# Tuning a nanobody against a YdhG-like protein

The starting design is a 113-residue nanobody that sets all three of its CDR loops against a YdhG-like domain-containing protein from Companilactobacillus mishanensis. Every structure and binding outcome here is computed, not measured.

Target: MNALQTYIKRFDDDKDKQLAIKMNDIISEVLPDAEVRISYDLVGYFQPKQICFFGIQSKHIGFYPTNKPIAEFADEIQSYLSGKTTLRFPKNEDKIPVDLIQRIAVYNLNN

Starting nanobody: QVQLQESGGGLVQPGGSLRLSCAASGTLYDPIAMGWYRQAPGKERELVASINIFDSTKYAESVEGRFTISRDNVKNTLYLQMNSLKPEDTAMYYCRDFMNGSWGQGTQVTVSS

Computed backbone of the complex, before any changes:
Amino acid sequence: MNALQTYIKRFDDDKDKQLAIKMNDIISEVLPDAEVRISYDLVGYFQPKQICFFGIQSKHIGFYPTNKPIAEFADEIQSYLSGKTTLRFPKNEDKIPVDLIQRIAVYNLNN
Amino acid sequence: QVQLQESGGGLVQPGGSLRLSCAASGTLYDPIAMGWYRQAPGKERELVASINIFDSTKYAESVEGRFTISRDNVKNTLYLQMNSLKPEDTAMYYCRDFMNGSWGQGTQVTVSS
């Protein structure tokens, strides 16, 4: 059983499971060679260093891109930013910023 | 970059207590997942305690029940309360920011009978 399959078992709500699957699909599309681990109760992506993490929470999707991309993507992430380096997305598949997440993941892999 | 500075180490008798602090500063710091490590002479660095963004904590078996990790997100400070100290707790103690892979410089704890 892979890390994502293990992660989604913690949820009773099919919506939460579907959001976790969607987030993994988004990130794995651009990080096909990353190791996926459950780390700190989050889904983490490593190649070989940590690239980014996400977690499905009661009121939002948490995305934890590290401090690396924050200055580079400052204008685009501003509406999602919680604190200094955490992004929060609505629990609605249609409002997940797929392109932004993917560009951040690629940026973190290459920088 | 995240800069981490440990303090609060020192010399203490067995059974005593110390509280370590890790002050975080620098650009773009959030205390998402943090931990304390220690390294005794001639040994590998080992994880002592960790705390994640949900405030869920984990402890090495050797310190469980004696050590408590906590944090103050307003002050950007991580703590390790160490009670019932033993000579085997003697080590350099390091703070780590797991998200960014950053380490502090360390603070020495010495428990001397």
């Amino acid at each position: 059983m892979n890390a994502l399959q293990t992660y989604i078992k913690r949820f009773d709500d099919d919506k939460d499971k579907q959001l976790a699957i969607k987030m993994n699909d988004i990130i794995s599309e651009v990080l096909p060679d990353a190791e996926v681990r459950i780390s700190y109760d989050l889904v983490g992506y490593f190649q070989p260093k940590q690239i980014c993490f996400f977690g499905i929470q009661s009121k939002h999707i948490g995305f934890y891109p590290t401090n690396k991309p924050i200055a580079e993507f400052a204008d685009e992430i501003q509406s999602y930013l919680s604190g200094k380096t955490t992004l929060r997305f609505p629990k609605n598949e249609d409002k997940i910023p797929v392109d932004l997440i993917q560009r951040i993941a690629v940026y973190n892999l290459n920088n | 970059q995240v800069q981490l500075q440990e303090s609060g180490g020192g010399l203490v008798q067995p059974g005593g207590s110390l509280r370590l602090s890790c002050a975080a500063s620098g650009t773009l710091y959030d205390p998402i997942a943090m931990g304390w490590y220690r390294q005794a002479p001639g040994k590998e660095r080992e994880l002592v305690a960790s705390i994640n963004i949900f405030d869920s904590t984990k402890y090495a078996e050797s310190v469980e029940g004696r050590f408590t990790i906590s944090r103050d997100n307003v002050k950007n400070t991580l703590y390790l309360q160490m009670n019932s100290l033993k000579p085997e707790d003697t080590a350099m103690y390091y703070c780590r920011d797991f998200m960014n892979g950053s380490w502090g410089q360390g603070t020495q704890v010495t428990v001397s009978s």

Numbering is sequential along each chain, not an antibody scheme. In CDR1, Asp30 hydrogen-bonds to the target's Lys84–Thr86 loop. In CDR2, Ile53 rests on target Tyr64, and Phe54 lies over target Asp41, Leu42 and Gln57. Binder Ala33, Asn52, Phe98 and Met99 gather around target Tyr40. Each variant is built from and compared with the parent, the best design so far.

## 1. Tyr29→Arg and Ile32→Pro

Do Tyr29→Arg and Ile32→Pro improve affinity?

Result: No, predicted affinity drops sharply. In the parent's CDR1, Tyr29 only grazes target Lys84, while Ile32 leans on target Tyr64. The variant cannot be placed reliably. Proline may distort the loop, but its effect cannot be separated from arginine's.

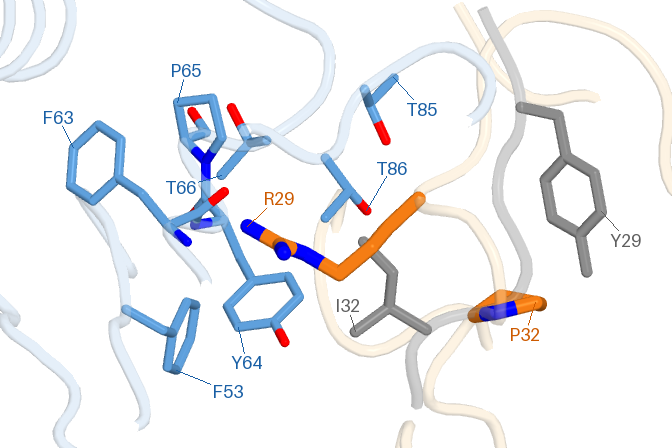
Tyr29→Arg and Ile32→Pro on the parent's pose, with old side chains gray, new ones orange, and target residues including Phe53, Tyr64 and Thr85 blue. These views use one predicted model apiece and draw its polar contacts as dashes; some don't hold up in repeat predictions, and the text doesn't count them.

## 2. Tyr29→Thr and Phe54→Ile

Would a variant with Tyr29→Thr and Phe54→Ile outcompete the parent?

Result: No, it is predicted to lose badly. It gives up the tyrosine beside target Lys84 and the CDR2 ring covering target Asp41, Leu42 and Gln57. No dependable pose emerges, and either smaller side chain could be responsible.

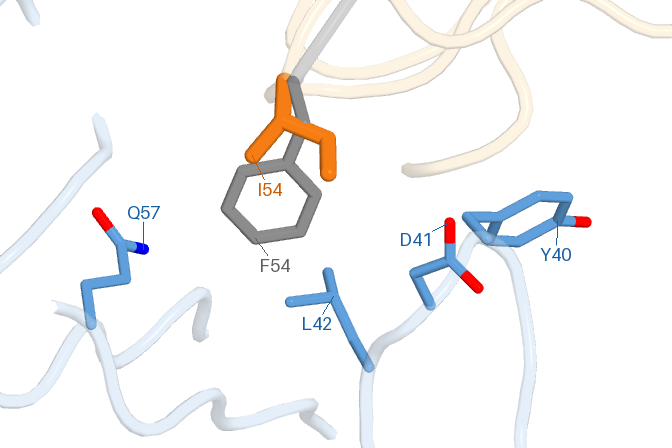
Phe54→Ile on the parent's pose, with target Tyr40, Asp41, Leu42 and Gln57.

## 3. Ile53→Phe and Met99→Leu

Is a variant with Ile53→Phe and Met99→Leu worth pursuing?

Result: No, modelled binding is much worse. Binder position 53 loses its hold on target Tyr64, and neighbouring Phe54 leaves target Leu42. Leu99 keeps methionine's contacts and adds target Tyr64. This suggests the bulky ring fits CDR2 poorly, though neither substitution is tested alone.

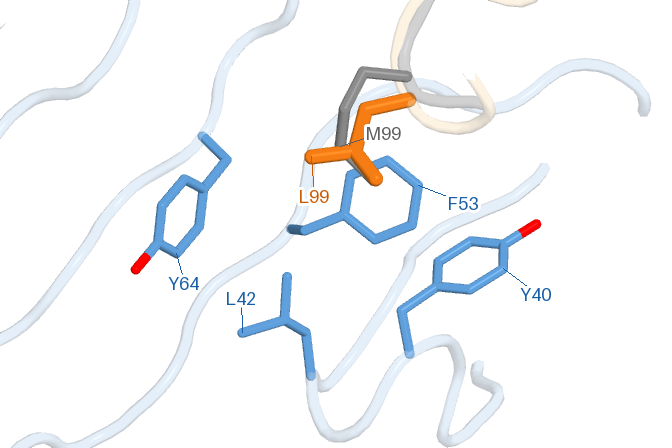
Met99→Leu with target Tyr40, Leu42, Phe53 and Tyr64.

## 4. Leu28→Asp

If only improved binders make the cut, does Leu28→Asp qualify?

Result: It doesn't; predicted binding falls steeply. Leu28 in CDR1 nestles against target Asn67 and the helix residue Ile70, and with aspartate the pose becomes uncertain. A charge is probably costly to bury against that nonpolar isoleucine.

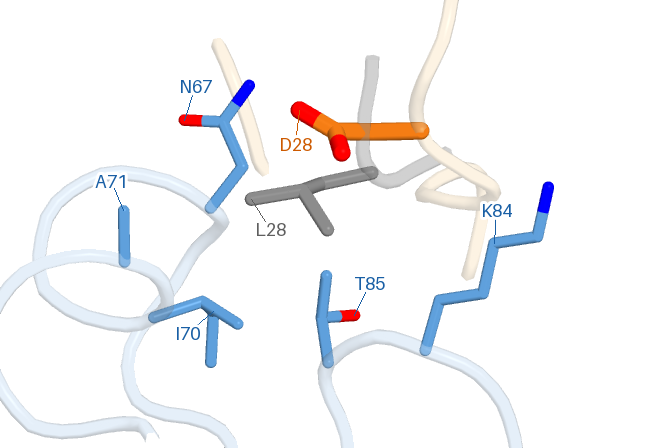
Leu28→Asp on the parent's pose, near target Asn67, Ile70 and Lys84.

## 5. Thr27→Ser

What is the binding outcome of Thr27→Ser?

Result: Essentially unchanged predicted binding, so the parent stays. Thr27 in CDR1 has no consistent partner, and serine merely brushes target Lys84. Removing a methyl group at the interface's edge seems to matter little.

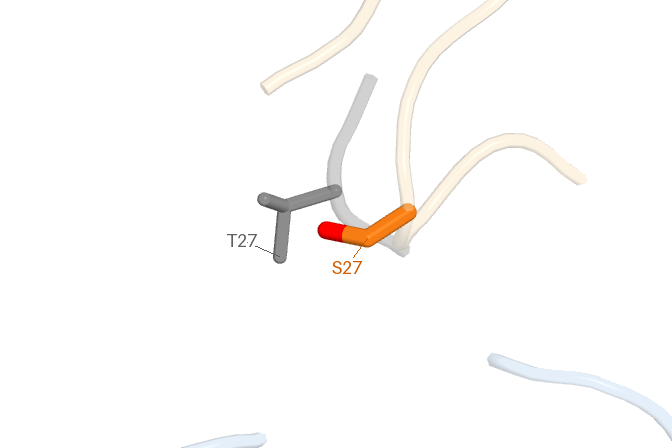
Thr27→Ser, with no target residue near enough to draw.

## 6. Ile32→Gly and Phe98→Tyr

What do Ile32→Gly and Phe98→Tyr do to affinity?

Result: They greatly lower predicted affinity. Glycine removes the side chain that meets target Tyr64, while tyrosine adds a hydroxyl to the CDR3 ring against target Tyr40. A looser CDR1 or a crowded hydroxyl could hurt, but there is no trustworthy pose to consult.

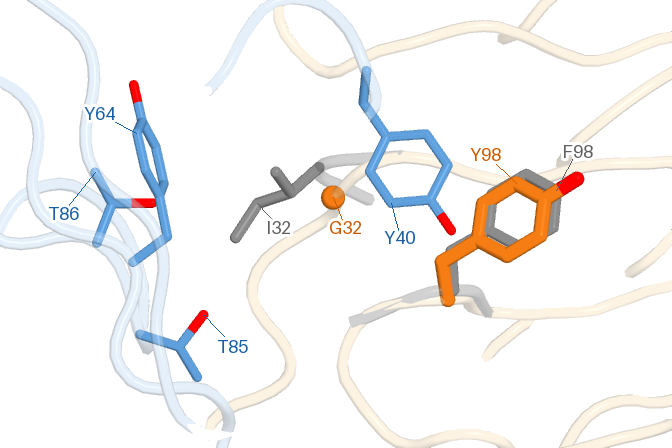
Phe98→Tyr and Ile32→Gly on the parent's pose, with target Tyr40, Tyr64, Thr85 and Thr86.

## 7. Phe54→Asp

Does Phe54→Asp improve affinity?

Result: No, computed affinity drops. The ring's packing disappears, and a negative charge now sits near target Asp41, which likely repels it. Binder Asn52 also loses its hydrogen bond to the backbone of target Tyr40, although Met99 picks up target Leu42.

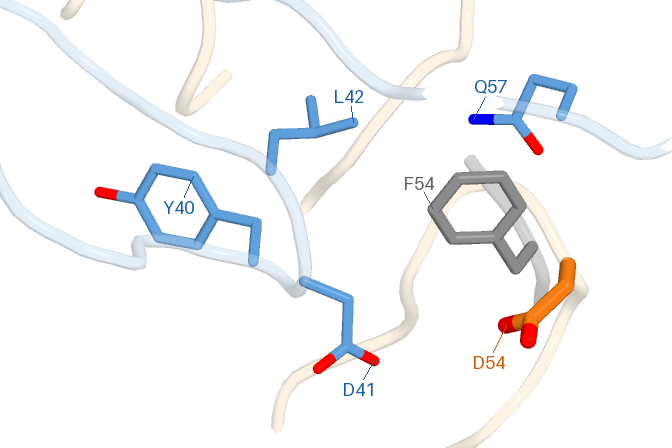
Phe54→Asp with target Tyr40, Asp41, Leu42 and Gln57.

## 8. Asp30→Trp and Asn100→His

Would a variant with Asp30→Trp and Asn100→His outcompete the parent?

Result: No, it is expected to lose by a wide margin. Asp30 hydrogen-bonds to the backbone of target Lys84, Thr85 and Thr86 and to both threonine side chains, a network tryptophan cannot reproduce. Asn100 in CDR3 bonds to the backbone of target Asn67. The variant finds no convincing pose, and both substitutions may contribute.

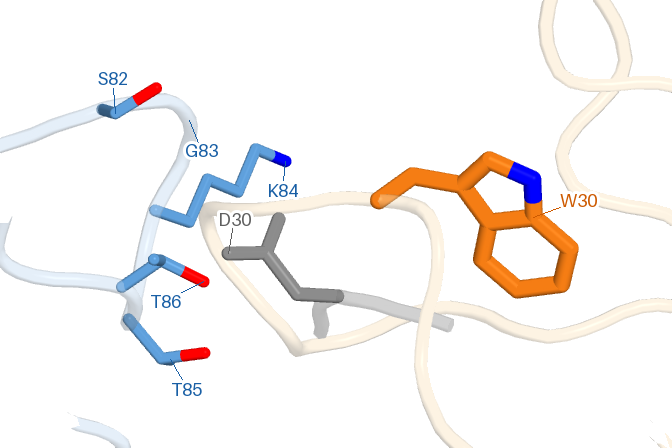
Asp30→Trp on the parent's pose, beside target Ser82 through Thr86.

## 9. Asp30→Trp and Asn52→Phe

Is Asp30→Trp with Asn52→Phe worth pursuing?

Result: No, it is predicted to bind far worse. Besides losing the CDR1 carboxylate, it removes the CDR2 amide that hydrogen-bonds to target Asp41 and the Tyr40 backbone. Its placement is unreliable, plausibly because bulky rings suit these polar sites poorly.

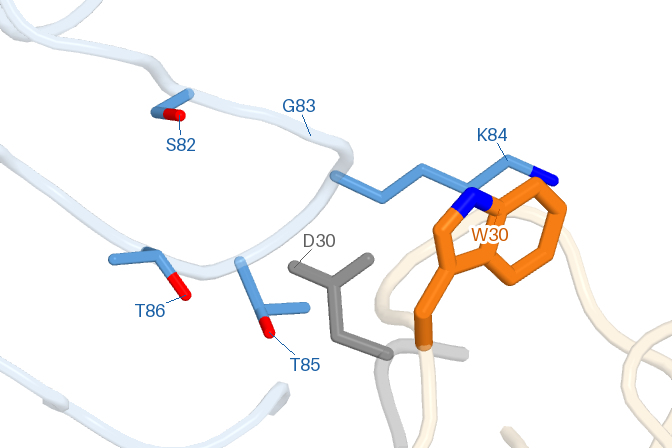
Asp30→Trp overlaid on the parent's pose, with target Ser82 through Thr86.

## 10. Thr27→Ser and Met99→Tyr

Does Thr27→Ser with Met99→Tyr qualify as an improvement?

Result: It doesn't; modelled binding goes down heavily. Tyr99 keeps target Gln50 and Phe53 and reaches Tyr64 and Thr66, but abandons Tyr40. Elsewhere, new hydrogen bonds form while binder Asp30 stops packing against target Thr85. Since Thr27→Ser alone is neutral, tyrosine is the likelier cause, perhaps because its new contacts cannot replace target Tyr40.

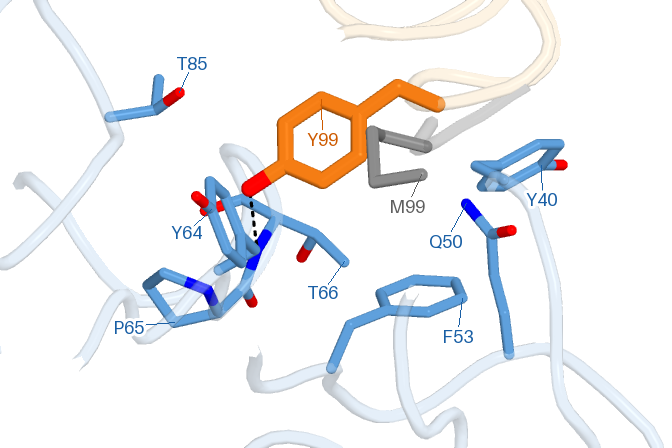
Met99→Tyr with target residues including Tyr40, Gln50, Phe53, Tyr64 and Thr66.

## 11. Asp30→Ser

How does binding fare with Asp30→Ser?

Result: Severely impaired predicted binding. This substitution isolates position 30 and is enough to leave the pose unresolved. Short, neutral serine probably cannot span the backbone and hydroxyl groups of the target's Lys84–Thr86 loop as a carboxylate does.

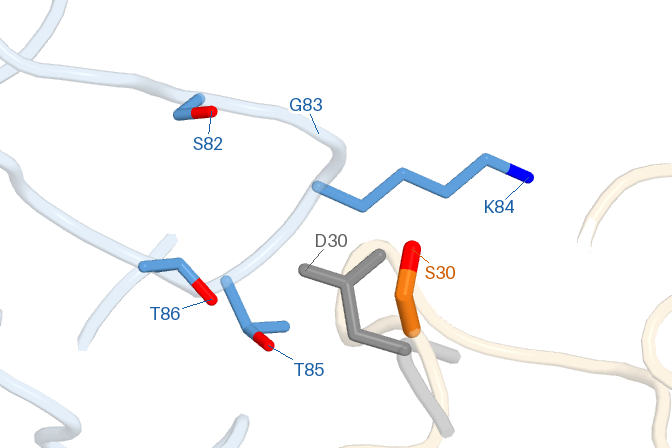
Asp30→Ser on the parent's pose, beside target Ser82 through Thr86.

## 12. Tyr29→Pro

What does Tyr29→Pro do to affinity?

Result: It lowers predicted affinity sharply. Tyrosine hardly meets target Lys84 and proline has no stable contact, yet the nanobody shifts. Binder Phe54 gains packing, but Leu28 leaves target Ile70, and Asp30 loses its packing and backbone bond with target Thr85. Every variant replacing Tyr29 has fared badly, so it may support CDR1's shape.

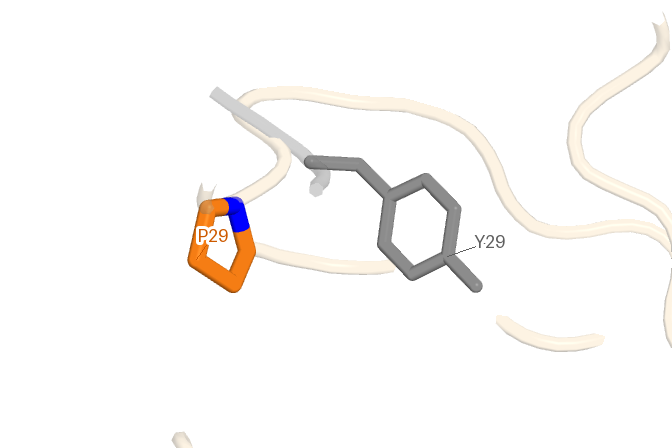
Tyr29→Pro with the parent laid onto the new pose and no target residue near enough to draw.

## 13. Asp30→Glu and Phe98→Ile

Do Asp30→Glu and Phe98→Ile improve affinity?

Result: Yes, predicted affinity improves, and this variant becomes the parent. Glu30 preserves the hydrogen bonds to the target's Lys84–Thr86 loop, with less packing. Ile98 still meets target Tyr40 and adds a backbone hydrogen bond to target Gln50.

Binder Gly26 now bonds to target Lys84, Met99 trades target Tyr40 for Thr66, and Ile53 leaves target Tyr64. Losing the Met99 contact with Tyr40 is therefore tolerable here, which weakens that explanation for variant 10. Keeping the carboxylate probably protects the interface, but neither substitution can claim the gain alone.

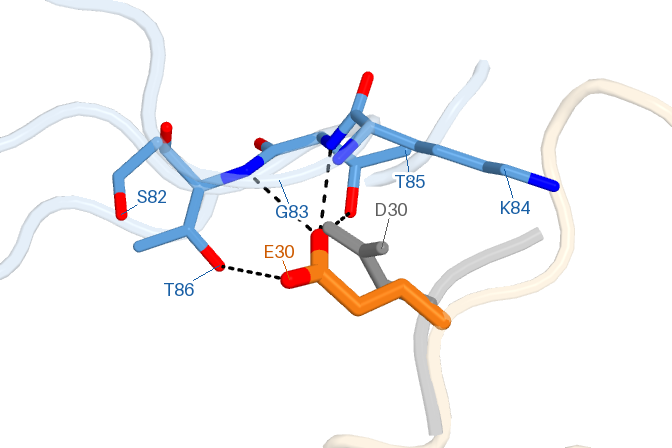
Asp30→Glu beside target Ser82 through Thr86.

## 14. Phe54→Tyr

Would the Phe54→Tyr variant outcompete the new parent?

Result: No, it is predicted to lose. Tyrosine stays against target Asp41 and Gln57 and hydrogen-bonds to the latter, but gives up target Leu42. Binder Met99 also slips off target Thr66. The added bond apparently does not repay the lost packing.

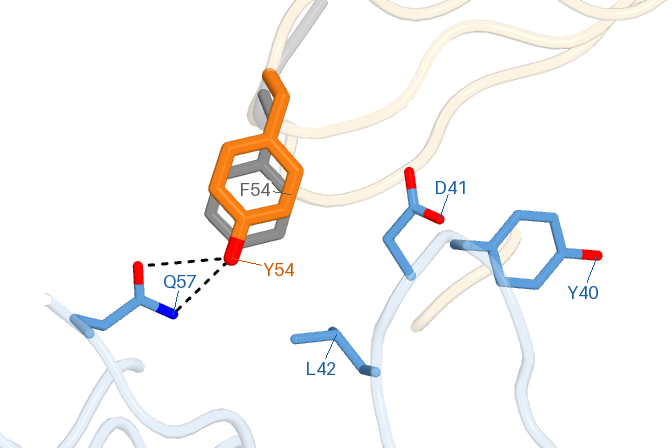
Phe54→Tyr with target Tyr40, Asp41, Leu42 and Gln57.

## 15. Phe54→Glu

Is the Phe54→Glu variant worth pursuing?

Result: Yes, it is predicted to bind far better and becomes the parent. The pose shifts, and position 54 leaves target Asp41 and Leu42. Glutamate lies along target Gln57 and Tyr64, hydrogen-bonds to His60 and Tyr64, and forms a salt bridge with Arg88. Its reach seems to deliver the charge to a complementary site.

In CDR1, Ile32 moves from target Tyr64 to target Phe53, and the backbone bond to target Lys84 passes from Gly26 to Tyr29.

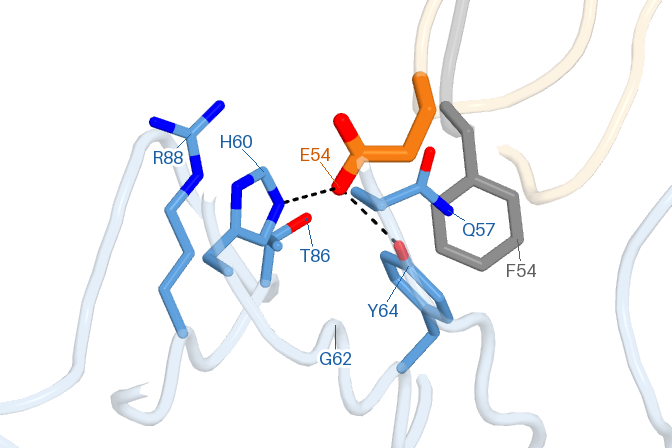
Phe54→Glu with the parent laid onto the new pose, near target Gln57, His60, Tyr64 and Arg88.

## 16. Glu54→Asp

If only improved binders make the cut, does Glu54→Asp qualify?

Result: It doesn't; predicted binding falls steeply. The pose shifts, the links to target His60, Tyr64 and Arg88 vanish, and the carboxylate sits near target Asp41, as in variant 7. Aspartate has the same charge but is one methylene shorter, which points to reach as the deciding factor.

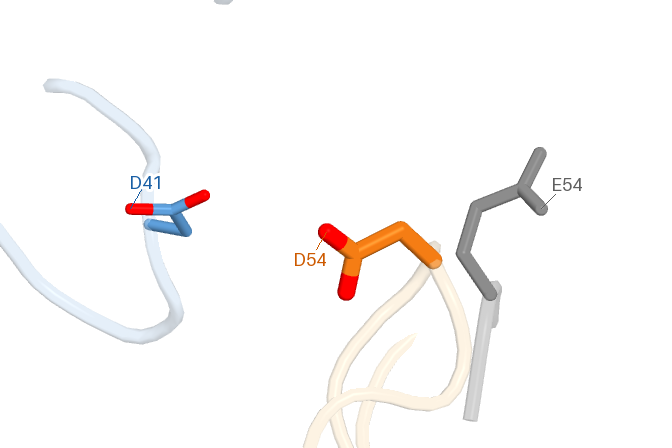
Glu54→Asp with the parent laid onto the new pose, beside target Asp41.

## What this target wants

The best design is variant 15, carrying Asp30→Glu, Phe54→Glu and Phe98→Ile. Its interface is confidently modelled, and it is predicted to bind far better than the start.

Final nanobody: QVQLQESGGGLVQPGGSLRLSCAASGTLYEPIAMGWYRQAPGKERELVASINIEDSTKYAESVEGRFTISRDNVKNTLYLQMNSLKPEDTAMYYCRDIMNGSWGQGTQVTVSS

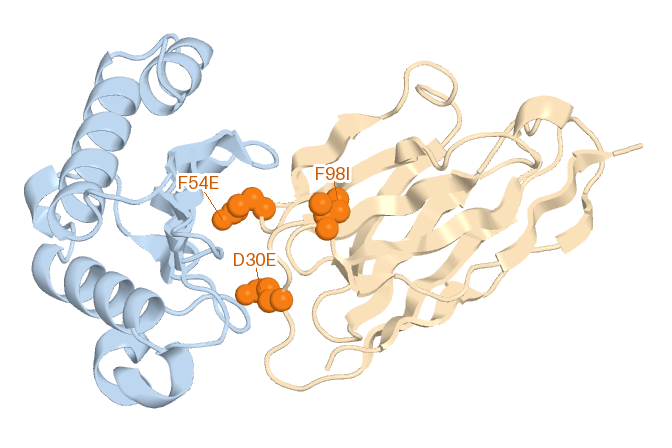
The final complex, with the target pale blue, the binder pale orange, and side chains that differ from the start as orange spheres.

The predictions favor two acidic anchors. At binder position 30, aspartate or glutamate engages the target's Lys84–Thr86 loop, while variants with serine or tryptophan fare badly. At position 54, glutamate reaches target His60, Tyr64 and Arg88 and outperforms the aromatic rings, whereas aspartate is stranded beside target Asp41.

Around these anchors, they favor nonpolar packing: Leu28 on target Ile70, Ile32 on target Phe53, Ile53 on target Tyr64, and Ala33, Ile98 and Met99 around target Tyr40. Asn52 adds a hydrogen bond to that tyrosine's backbone, and Tyr29 appears worth keeping despite its scant side-chain contact.

They argue against an acid at binder position 28 and proline at 29. More tentatively, since the evidence comes from paired substitutions, they disfavor glycine or proline at 32 and aromatic rings at 52, 53 and 99.